Engineering a nanobody against an Spx/MgsR family regulator

The target was a transcriptional regulator of the Spx/MgsR family. The site addressed by the nanobody consisted mainly of a helical stretch, where charged and polar side chains surround a few nonpolar ones, together with a nearby loop.

Target sequence: MIKFYGYKRCSTSRKAQKWFDDHHIKYEFQDLVAVPPKKEDLIKWLTAYQNRGLRYFFNTSGQHYRAQNLKEKIPTMTIAQAAELMANDGKLIKRPLVVDEKHLTCGFKEDIYKETWLQK

Starting nanobody sequence: EVQLLESGGGEVQPGGSLRLSCAASGFTVGDSFMSWYRQAPGKQREWVSVIMAGGLINYAESVKGRFTISRDNAKNTLYLQMSSLRAEDTAVYYCAKLDVSGSNEEYYWGQGTLVTVKP

Predicted structure:
């Protein structure tokens, strides 16, 4: 089951959701801000995809990211620390976050979506 | 009690192959978040590969295409098939189990098995 963590006020989340709907891909929507992912799940994902680096998962253009000066903190941040921040503030997470048992993406790029979500 | 025992290390020529094994007891490998790490002399331990209960597999970029993680649930054993070995792959290789409970994470480590790549 694909879990789609989106935010309806975000144009990128709306584009990605429309792309899924247009391709008839089934998913479960969860509002990323109202109900962020659990810390436990974030730890597993950040660890399993650590080759992408922590910055990949952060909404670096967001006010919550900039106000906390996270760009300077990321080089010394642990996975557990990043997961704690994200679980308590879904606005910190790069959106949409889309995940299943074998795949994960942050943000929307059509080439990546074709490669990741059409090939299941 | 969680126990992990690595084996299969040894000396190998550049371009050679080895298969590492990690025999597990006290838990089920197939239901677990399992990883391989390695540590070269004087360096920090670095992540190599992961296999999750749901079948997710991922690799560090430095080993992608050359190493293959797998498991045999009947033998409760994790494997790392290494091929096209290079001098920079010389390290002690560790099997690891990650437990996450609430906000806490805990790693269980094996004792390690030495891989030496040299002529």
């Amino acid at each position: 089951m694909i879990k789609f963590y989106g935010y309806k006020r975000c144009s990128t989340s709306r584009k990605a959701q429309k792309w899924f709907d247009d391709h008839h891909i089934k998913y479960e929507f969860q509002d990323l801000v109202a109900v962020p992912p659990k810390k436990e799940d974030l730890i597993k994902w950040l660890t399993a995809y650590q080759n992408r680096g922590l910055r990949y998962f952060f909404n670096t253009s967001g006010q919550h990211y900039r106000a906390q000066n996270l760009k300077e903190k990321i080089p010394t941040m642990t996975i557990a620390q990043a997961a704690e921040l994200m679980a308590n503030d879904g606005k910190l997470i790069k959106r949409p976050l889309v995940v299943d048992e074998k795949h994960l993406t942050c943000g929307f790029k059509e080439d990546i979506y074709k490669e990741t979500w059409l090939q299941k | 009690e969680v126990q992990l025992l690595e084996s299969g290390g040894g000396e190998v020529q550049p371009g050679g192959s080895l298969r590492l094994s990690c025999a597990a007891s006290g838990f089920t490998v197939g239901d677990s978040f399992m990883s391989w790490y390695r540590q070269a002399p004087g360096k920090q331990r670095e992540w190599v590969s992961v296999i999750m209960a749901g079948g997710l597999i991922n690799y560090a970029e430095s080993v992608k295409g050359r190493f293959t993680i797998s498991r045999d649930n009947a033998k409760n054993t994790l494997y790392l098939q290494m091929s096209s070995l290079r001098a920079e792959d010389t390290a002690v290789y560790y099997c690891a189990k990650l437990d996450v409970s609430g906000s806490n994470e805990e790693y269980y480590w094996g004792q390690g098995t030495l891989v030496t790549v040299k002529p």

Numbering is sequential along each chain and follows no antibody scheme. All structures and binding outcomes here are computed predictions, with no experimental measurements behind them.

In the starting model, the binder's Phe33 in CDR1 lay across target residues Lys44, Thr47 and Ala48. From CDR2, Val50 met the target's Ala48, Leu56 rested against its Tyr49 and Lys102, and Asn58 formed hydrogen bonds with its Asn51 and the backbone of Ala48. In the framework, Trp47 covered the target's Gln50 and Asn51, and Glu61 made another hydrogen bond to Asn51. From CDR3, Leu98 contacted the target's Thr47, Val100 sat among its Glu40, Ile43 and Lys44, and Ser103 reached its Lys39. Each variant was made from the best design so far, called the incumbent, and compared with it.

The edit L98I, in CDR3, was predicted to be strongly deleterious. Leucine had rested against the target's Thr47, whereas the isoleucine variant could not be placed reliably on the target. The two residues are isomers, but isoleucine branches next to the backbone, so the result suggested that shape mattered here as well as hydrophobicity. Leu98 was retained.

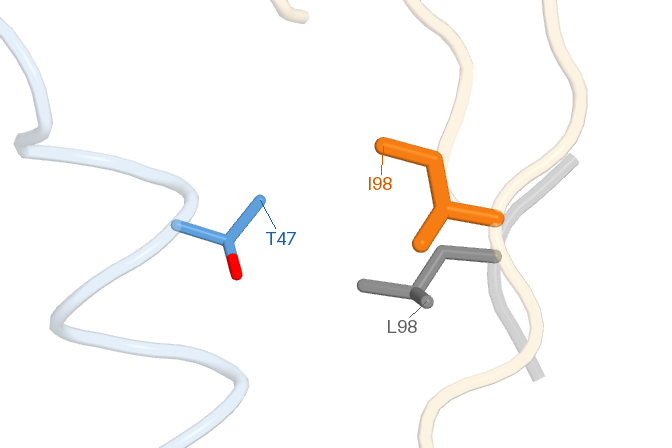
The L98I edit beside target Thr47, with the old side chain in gray, the new one in orange and the target residue in blue. Throughout, dashed lines are the polar contacts of just the one model drawn; the discussion ignores those that don't recur across predictions.

With N58Y in CDR2, the nanobody was predicted to bind far worse. Asparagine had bridged the target's Ala48 backbone and Asn51 through hydrogen bonds, and no dependable complex emerged with tyrosine. A bulky ring probably could not reproduce the bonding geometry of the compact amide. The starting design remained the incumbent.

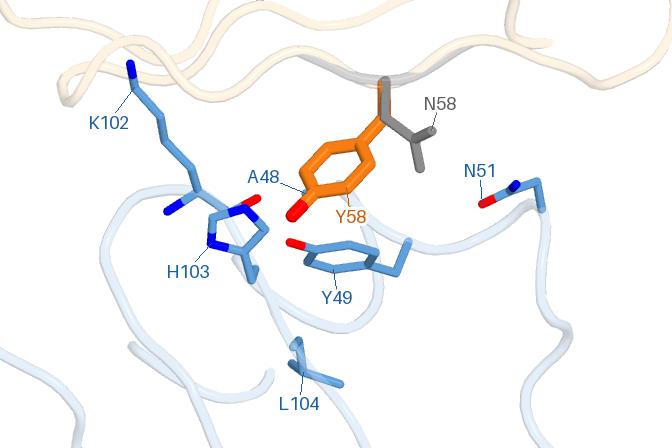
N58Y laid onto the earlier design's pose, near target Ala48, Tyr49 and Asn51.

A variant combining S101E, S103D and N104L in CDR3 was predicted to bind better. The binder's Ser103 had leaned on the target's Lys39 and made a backbone hydrogen bond to it. Asp103 instead formed a salt bridge with that lysine, although it also lay near the like charge of the target's Glu84. Binder position 101 went from no persistent contact to grazing the target's Glu40, while position 104 made no lasting contact in either form. Elsewhere, the binder's Met52 settled against target Trp45 and Ala48, and its Leu56 gained a hydrogen bond with target Glu101, backbone to backbone. The salt bridge may have helped, but no single edit could be credited. All three were carried forward.

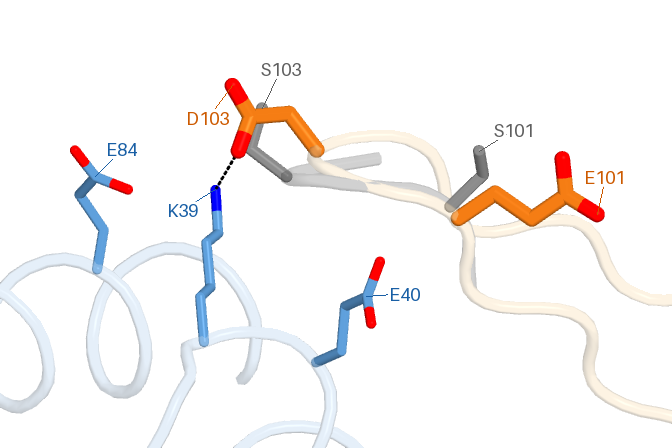
S103D and S101E with target Lys39, Glu40 and Glu84.

Together, the CDR2 edits G54E, L56N and Y59R were predicted to be highly deleterious. In the incumbent, Leu56 nestled against the target's Tyr49, Lys102 and His103, Gly54 skimmed its Glu101 and Lys102, and Tyr59 made a backbone hydrogen bond to its Asn51. The variant had no well-defined binding position and was discarded. Loss of the nonpolar leucine was one plausible cause, and a new negative charge near the target's Glu101 was another.

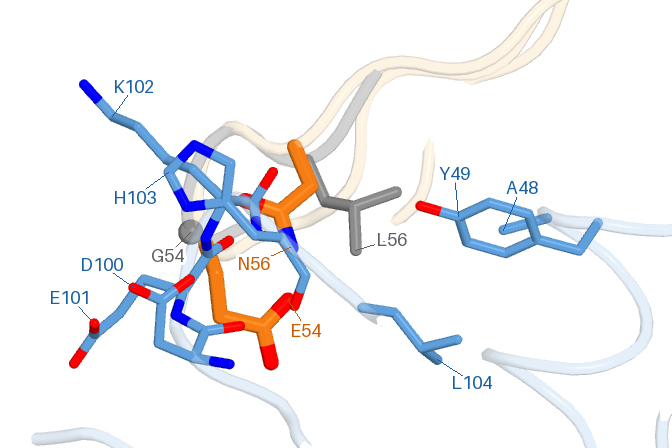
L56N and G54E superimposed on the earlier pose, beside target Tyr49, Glu101, Lys102 and His103.

The combination of G55N, L56Q and N58Q was predicted to bind much worse and was set aside. It added a side chain where the binder's Gly55 had brushed target Glu101 and Lys102, made position 56 polar, and lengthened the amide that had engaged target Ala48, Tyr49 and Asn51. Even one extra methylene can move an amide out of hydrogen-bonding position, but the modelled complex was too uncertain to show which change mattered.

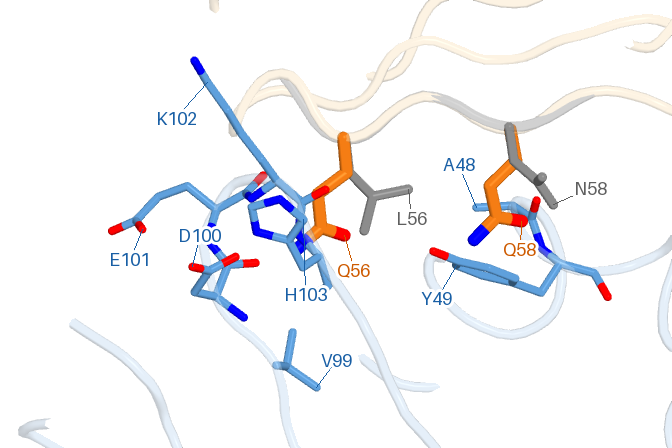
L56Q and N58Q laid onto the earlier pose, with target Ala48, Tyr49, Lys102 and His103.

Pairing G54H with L56I gave a variant predicted to bind far worse, so the incumbent stood. No reliable arrangement replaced the old contacts with the target's Tyr49 and its segment from Glu101 to His103. Because isoleucine kept binder position 56 nonpolar, the likely difficulty was its different branching, the histidine ring introduced beside the target loop, or both.

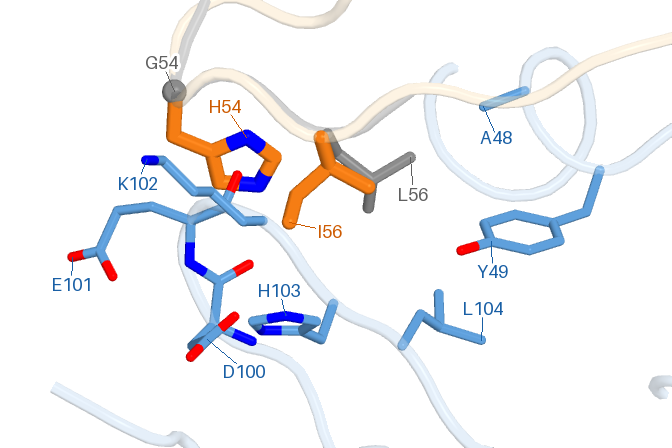
L56I and G54H overlaid on the earlier pose, near target Tyr49, Glu101, Lys102 and His103.

F33H in CDR1, made with V50A and Y59Q in CDR2, was predicted to be severely deleterious. The binder's Phe33 and Val50 had both covered the target's Ala48, and its Tyr59 backbone had bonded to target Asn51. The variant could not be positioned with confidence. A more polar ring and a shortened neighbour may have left the alanine's methyl group poorly covered, although the edits were not separated. None was kept.

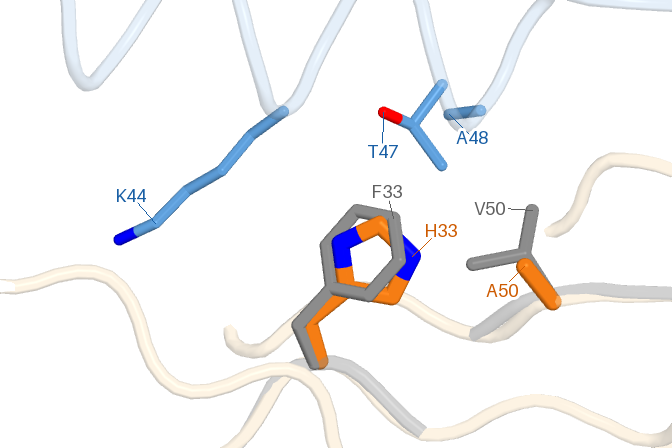
F33H and V50A placed on the earlier pose, against target Lys44, Thr47 and Ala48.

The pair Y59F in CDR2 and E105M in CDR3 was predicted to be beneficial. The binder's Glu105 had lain against the target's Ile43, and methionine kept that contact while extending to Ala80. A flexible, uncharged side chain plausibly suited these two nonpolar partners better than a carboxylate did. Meanwhile, the binder's Phe59 only grazed target Asn51, where Tyr59 had made a backbone hydrogen bond. Their separate contributions were unknown, and both edits entered the incumbent.

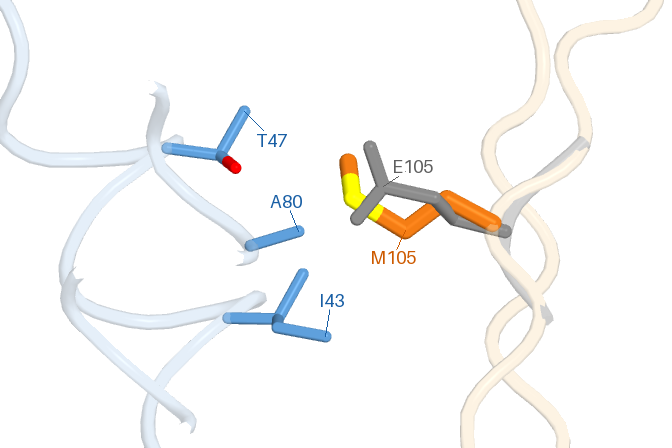
E105M with target Ile43, Thr47 and Ala80.

A variant carrying G54S and L56W was predicted to bind much worse and was not adopted. The leucine's fit against target Tyr49, Lys102 and His103 gave way to a complex of uncertain geometry. Tryptophan offers more nonpolar surface, but its rigid double ring may have been too large for this space. Serine could also have restricted a CDR2 backbone conformation that glycine allowed.

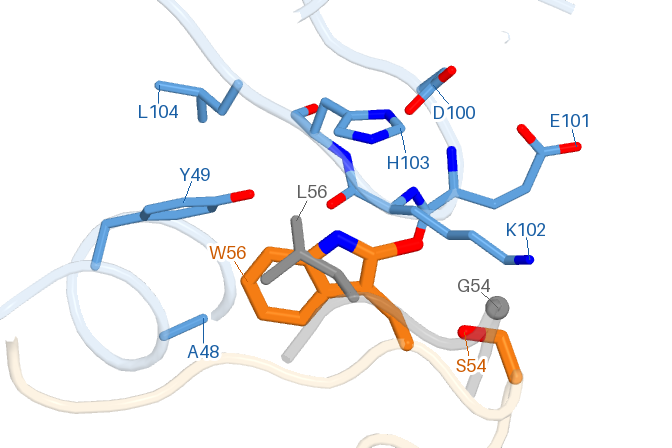
L56W and G54S near target Tyr49, Glu101, Lys102 and His103.

On its own, Y107G in CDR3 was predicted to be strongly deleterious. Tyrosine had made only glancing contact with the target's Thr47, yet without it the nanobody had no convincing placement. So slight a contact did not explain the loss. The ring may have supported CDR3 itself, or glycine may have made the loop too flexible. Tyr107 stayed.

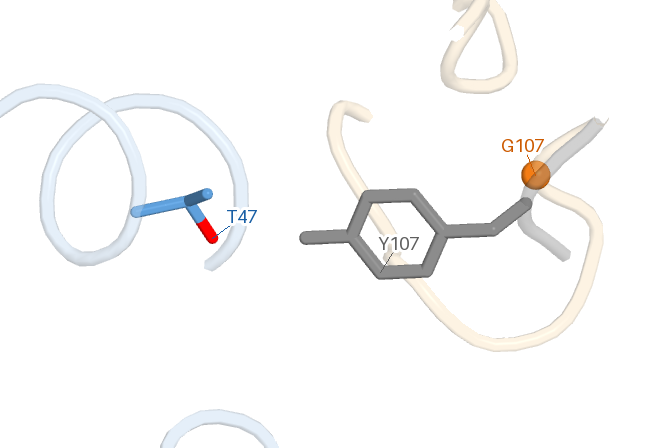
Y107G laid onto the earlier pose, beside target Thr47.

The single edit F33I was predicted to be roughly neutral. Phenylalanine had spanned the target's Lys44, Thr47 and Ala48, while isoleucine only brushed the first two. The binder's Met52 lost contact with target Trp45, and its Leu56 lost both target His103 and the backbone bond to Glu101. A new backbone hydrogen bond from binder Asp103 to target Lys39 may have partly compensated. An aromatic ring thus appeared dispensable at position 33, but with no clear gain the incumbent kept Phe33.

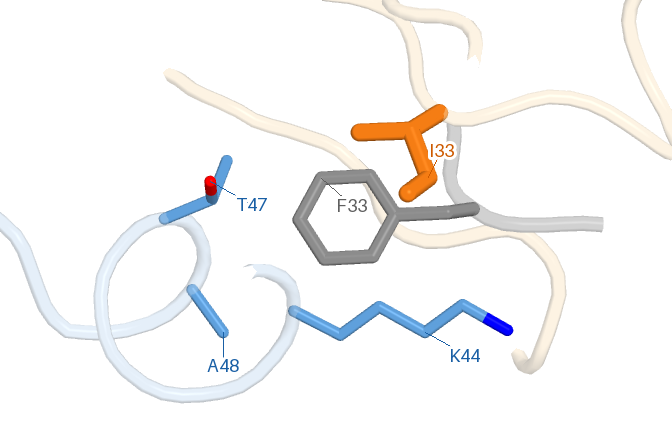
F33I with target Lys44, Thr47 and Ala48.

When L56F was combined with Y107E, the nanobody was predicted to bind far worse. The binder's Phe56 still met target Tyr49 and Lys102 and added Ala48, but it gave up His103 and the backbone bond to Glu101. Binder Glu107 lacked the tyrosine's light contact with target Thr47. The binder's Met52, Asn58 and Val100 also lost their respective contacts with target Trp45, Tyr49 and Lys44. Such scattered losses suggested a shift of the whole interface, which either edit might have caused. Both were dropped.

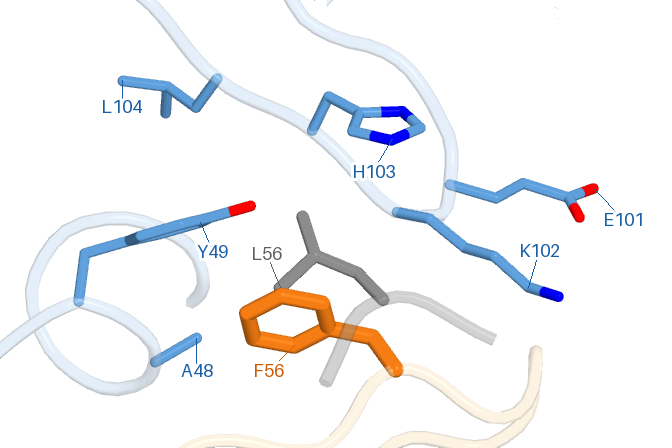
L56F among target Ala48, Tyr49, Glu101, Lys102 and His103.

The CDR3 edit D103G yielded a variant predicted to bind better. Aspartate had formed a salt bridge with the target's Lys39 while lying close to its Glu84. Glycine removed both the attraction and the repulsion, and held Lys39 through a backbone hydrogen bond, although the binder's Met105 lost contact with target Ala80. A salt bridge can be worth little when it brings like charges together, and relief of that conflict, perhaps with added backbone freedom, probably explained the gain. This variant became the incumbent.

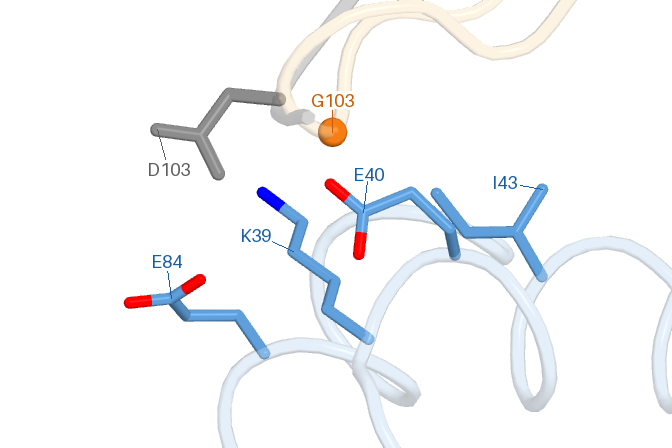
D103G with target Lys39, Glu40, Ile43 and Glu84.

Introducing G54N, N58H and Y107M together was predicted to be highly deleterious, and the incumbent was unchanged. Of the replaced binder residues, Gly54 and Tyr107 had only skimmed the target, whereas Asn58 had bonded to its Ala48 backbone and Asn51. No trustworthy pose remained. Histidine may have disrupted those bonds, but Y107G had already indicated that a lightly contacting position could matter greatly.

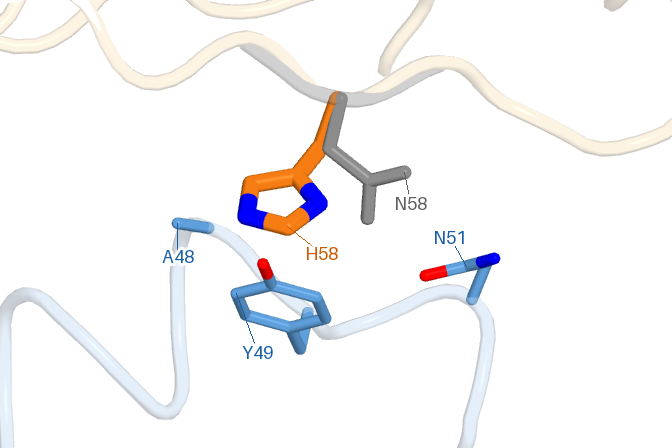
N58H superimposed on the earlier pose, with target Ala48, Tyr49 and Asn51.

The variant with F59Y, G102T and G103A was predicted to bind much worse and was rejected. The binder's Gly102 had grazed target Glu40 and its Gly103 had bonded to Lys39, but the edited nanobody's position was unresolved. Tyrosine at binder position 59, beside target Asn51, had been compatible with earlier complexes, as had serine and aspartate at 103. Suspicion therefore fell mainly on the branched threonine, or on the loss of both glycines at once.

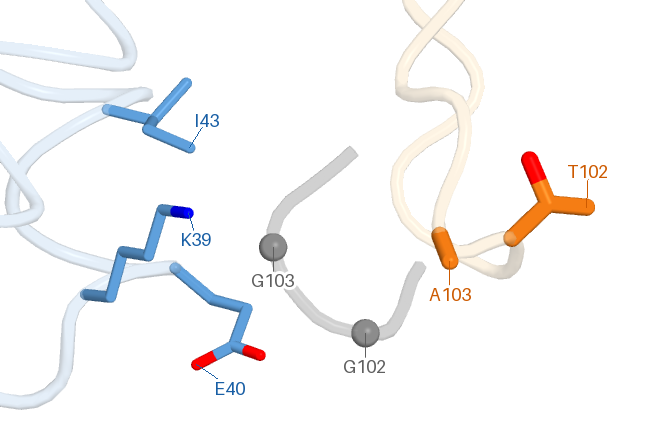
G103A and G102T overlaid on the earlier pose, near target Lys39, Glu40 and Ile43.

V100I, which added one carbon to a CDR3 side chain, was predicted to be strongly deleterious. Isoleucine touched the same target residues as valine: Glu40, Ile43 and Lys44. The differences appeared in CDR2, where Met52 lost target Ala48, and Leu56 gained that alanine but lost target His103 and the backbone bond to Glu101. The larger residue may have acted as a wedge against the helix, displacing distant parts of the binder. Val100 was kept.

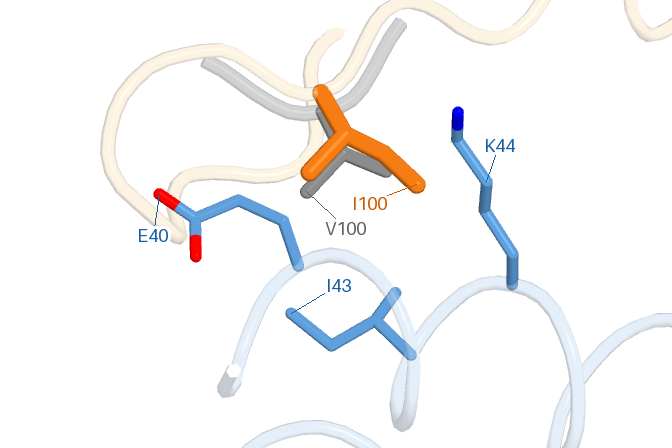
V100I against target Glu40, Ile43 and Lys44.

With G54E alone, the nanobody was predicted to bind far worse. Glycine had lightly touched the target's Glu101 and Lys102, whereas glutamate pressed against Glu101, bringing two acidic residues together. The binder's Leu56 lost its backbone bond to that residue and its contact with target His103. Binder Met52 also lost target Ala48, though Met105 regained target Ala80. Repulsion may have contributed, but variants with histidine, serine or asparagine here had also fared poorly, albeit alongside other edits. A need for glycine's small size or flexibility would fit them all, and Gly54 remained.

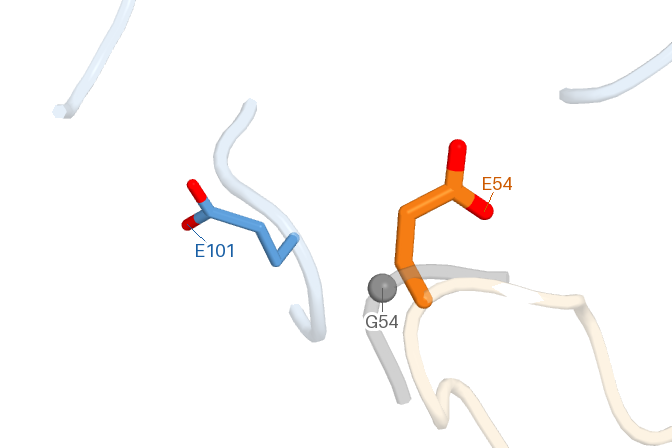
G54E beside target Glu101.

The best design overall was the incumbent established by D103G. It differed from the start by Y59F, S101E, S103G, N104L and E105M, had a confidently modelled interface, and was predicted to bind far better than the starting nanobody.

Final nanobody sequence: EVQLLESGGGEVQPGGSLRLSCAASGFTVGDSFMSWYRQAPGKQREWVSVIMAGGLINFAESVKGRFTISRDNAKNTLYLQMSSLRAEDTAVYYCAKLDVEGGLMEYYWGQGTLVTVKP

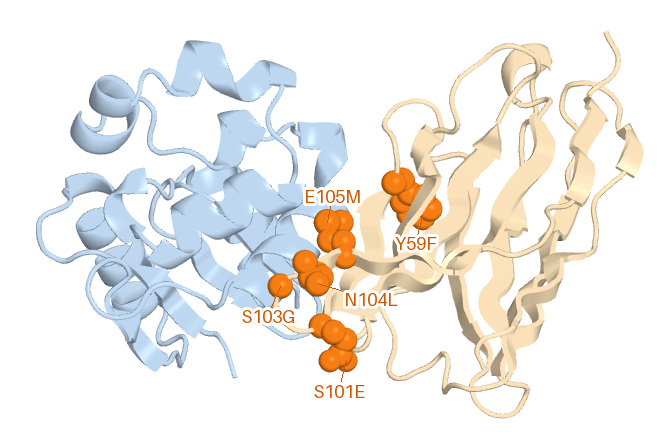
The whole final complex, with the target in pale blue, the binder in pale orange and the side chains that differ from the start as orange spheres.

Along the target's helical stretch, the predictions favored closely fitted nonpolar side chains. The binder's Leu98 lay on target Thr47 and its Val100 among Glu40, Ile43 and Lys44, and neither tolerated even isoleucine. The binder's Phe33, Val50 and Met52 surrounded target Ala48, with isoleucine an acceptable alternative at 33. Methionine at binder position 105, introduced together with Phe59, finally rested on target Ile43 and Ile79.

The favored polar contacts were compact. The binder's Asn58 bonded to the target's Ala48 backbone and Asn51, with framework Trp47 and Glu61 also engaging that asparagine. Binder Leu56 combined packing against target Tyr49, Lys102 and His103 with a backbone bond to Glu101, and every variant that replaced Leu56 or Asn58 was predicted to bind far worse. Near the target's Lys39 and Glu84, a backbone hydrogen bond from binder Gly103 was preferred to an acidic side chain. The predictions also favored keeping the binder's Gly54 and Tyr107, and less certainly Gly102, despite their slight contacts, and avoiding both extra bulk at closely fitted positions and negative charge beside the target's Glu84 or Glu101.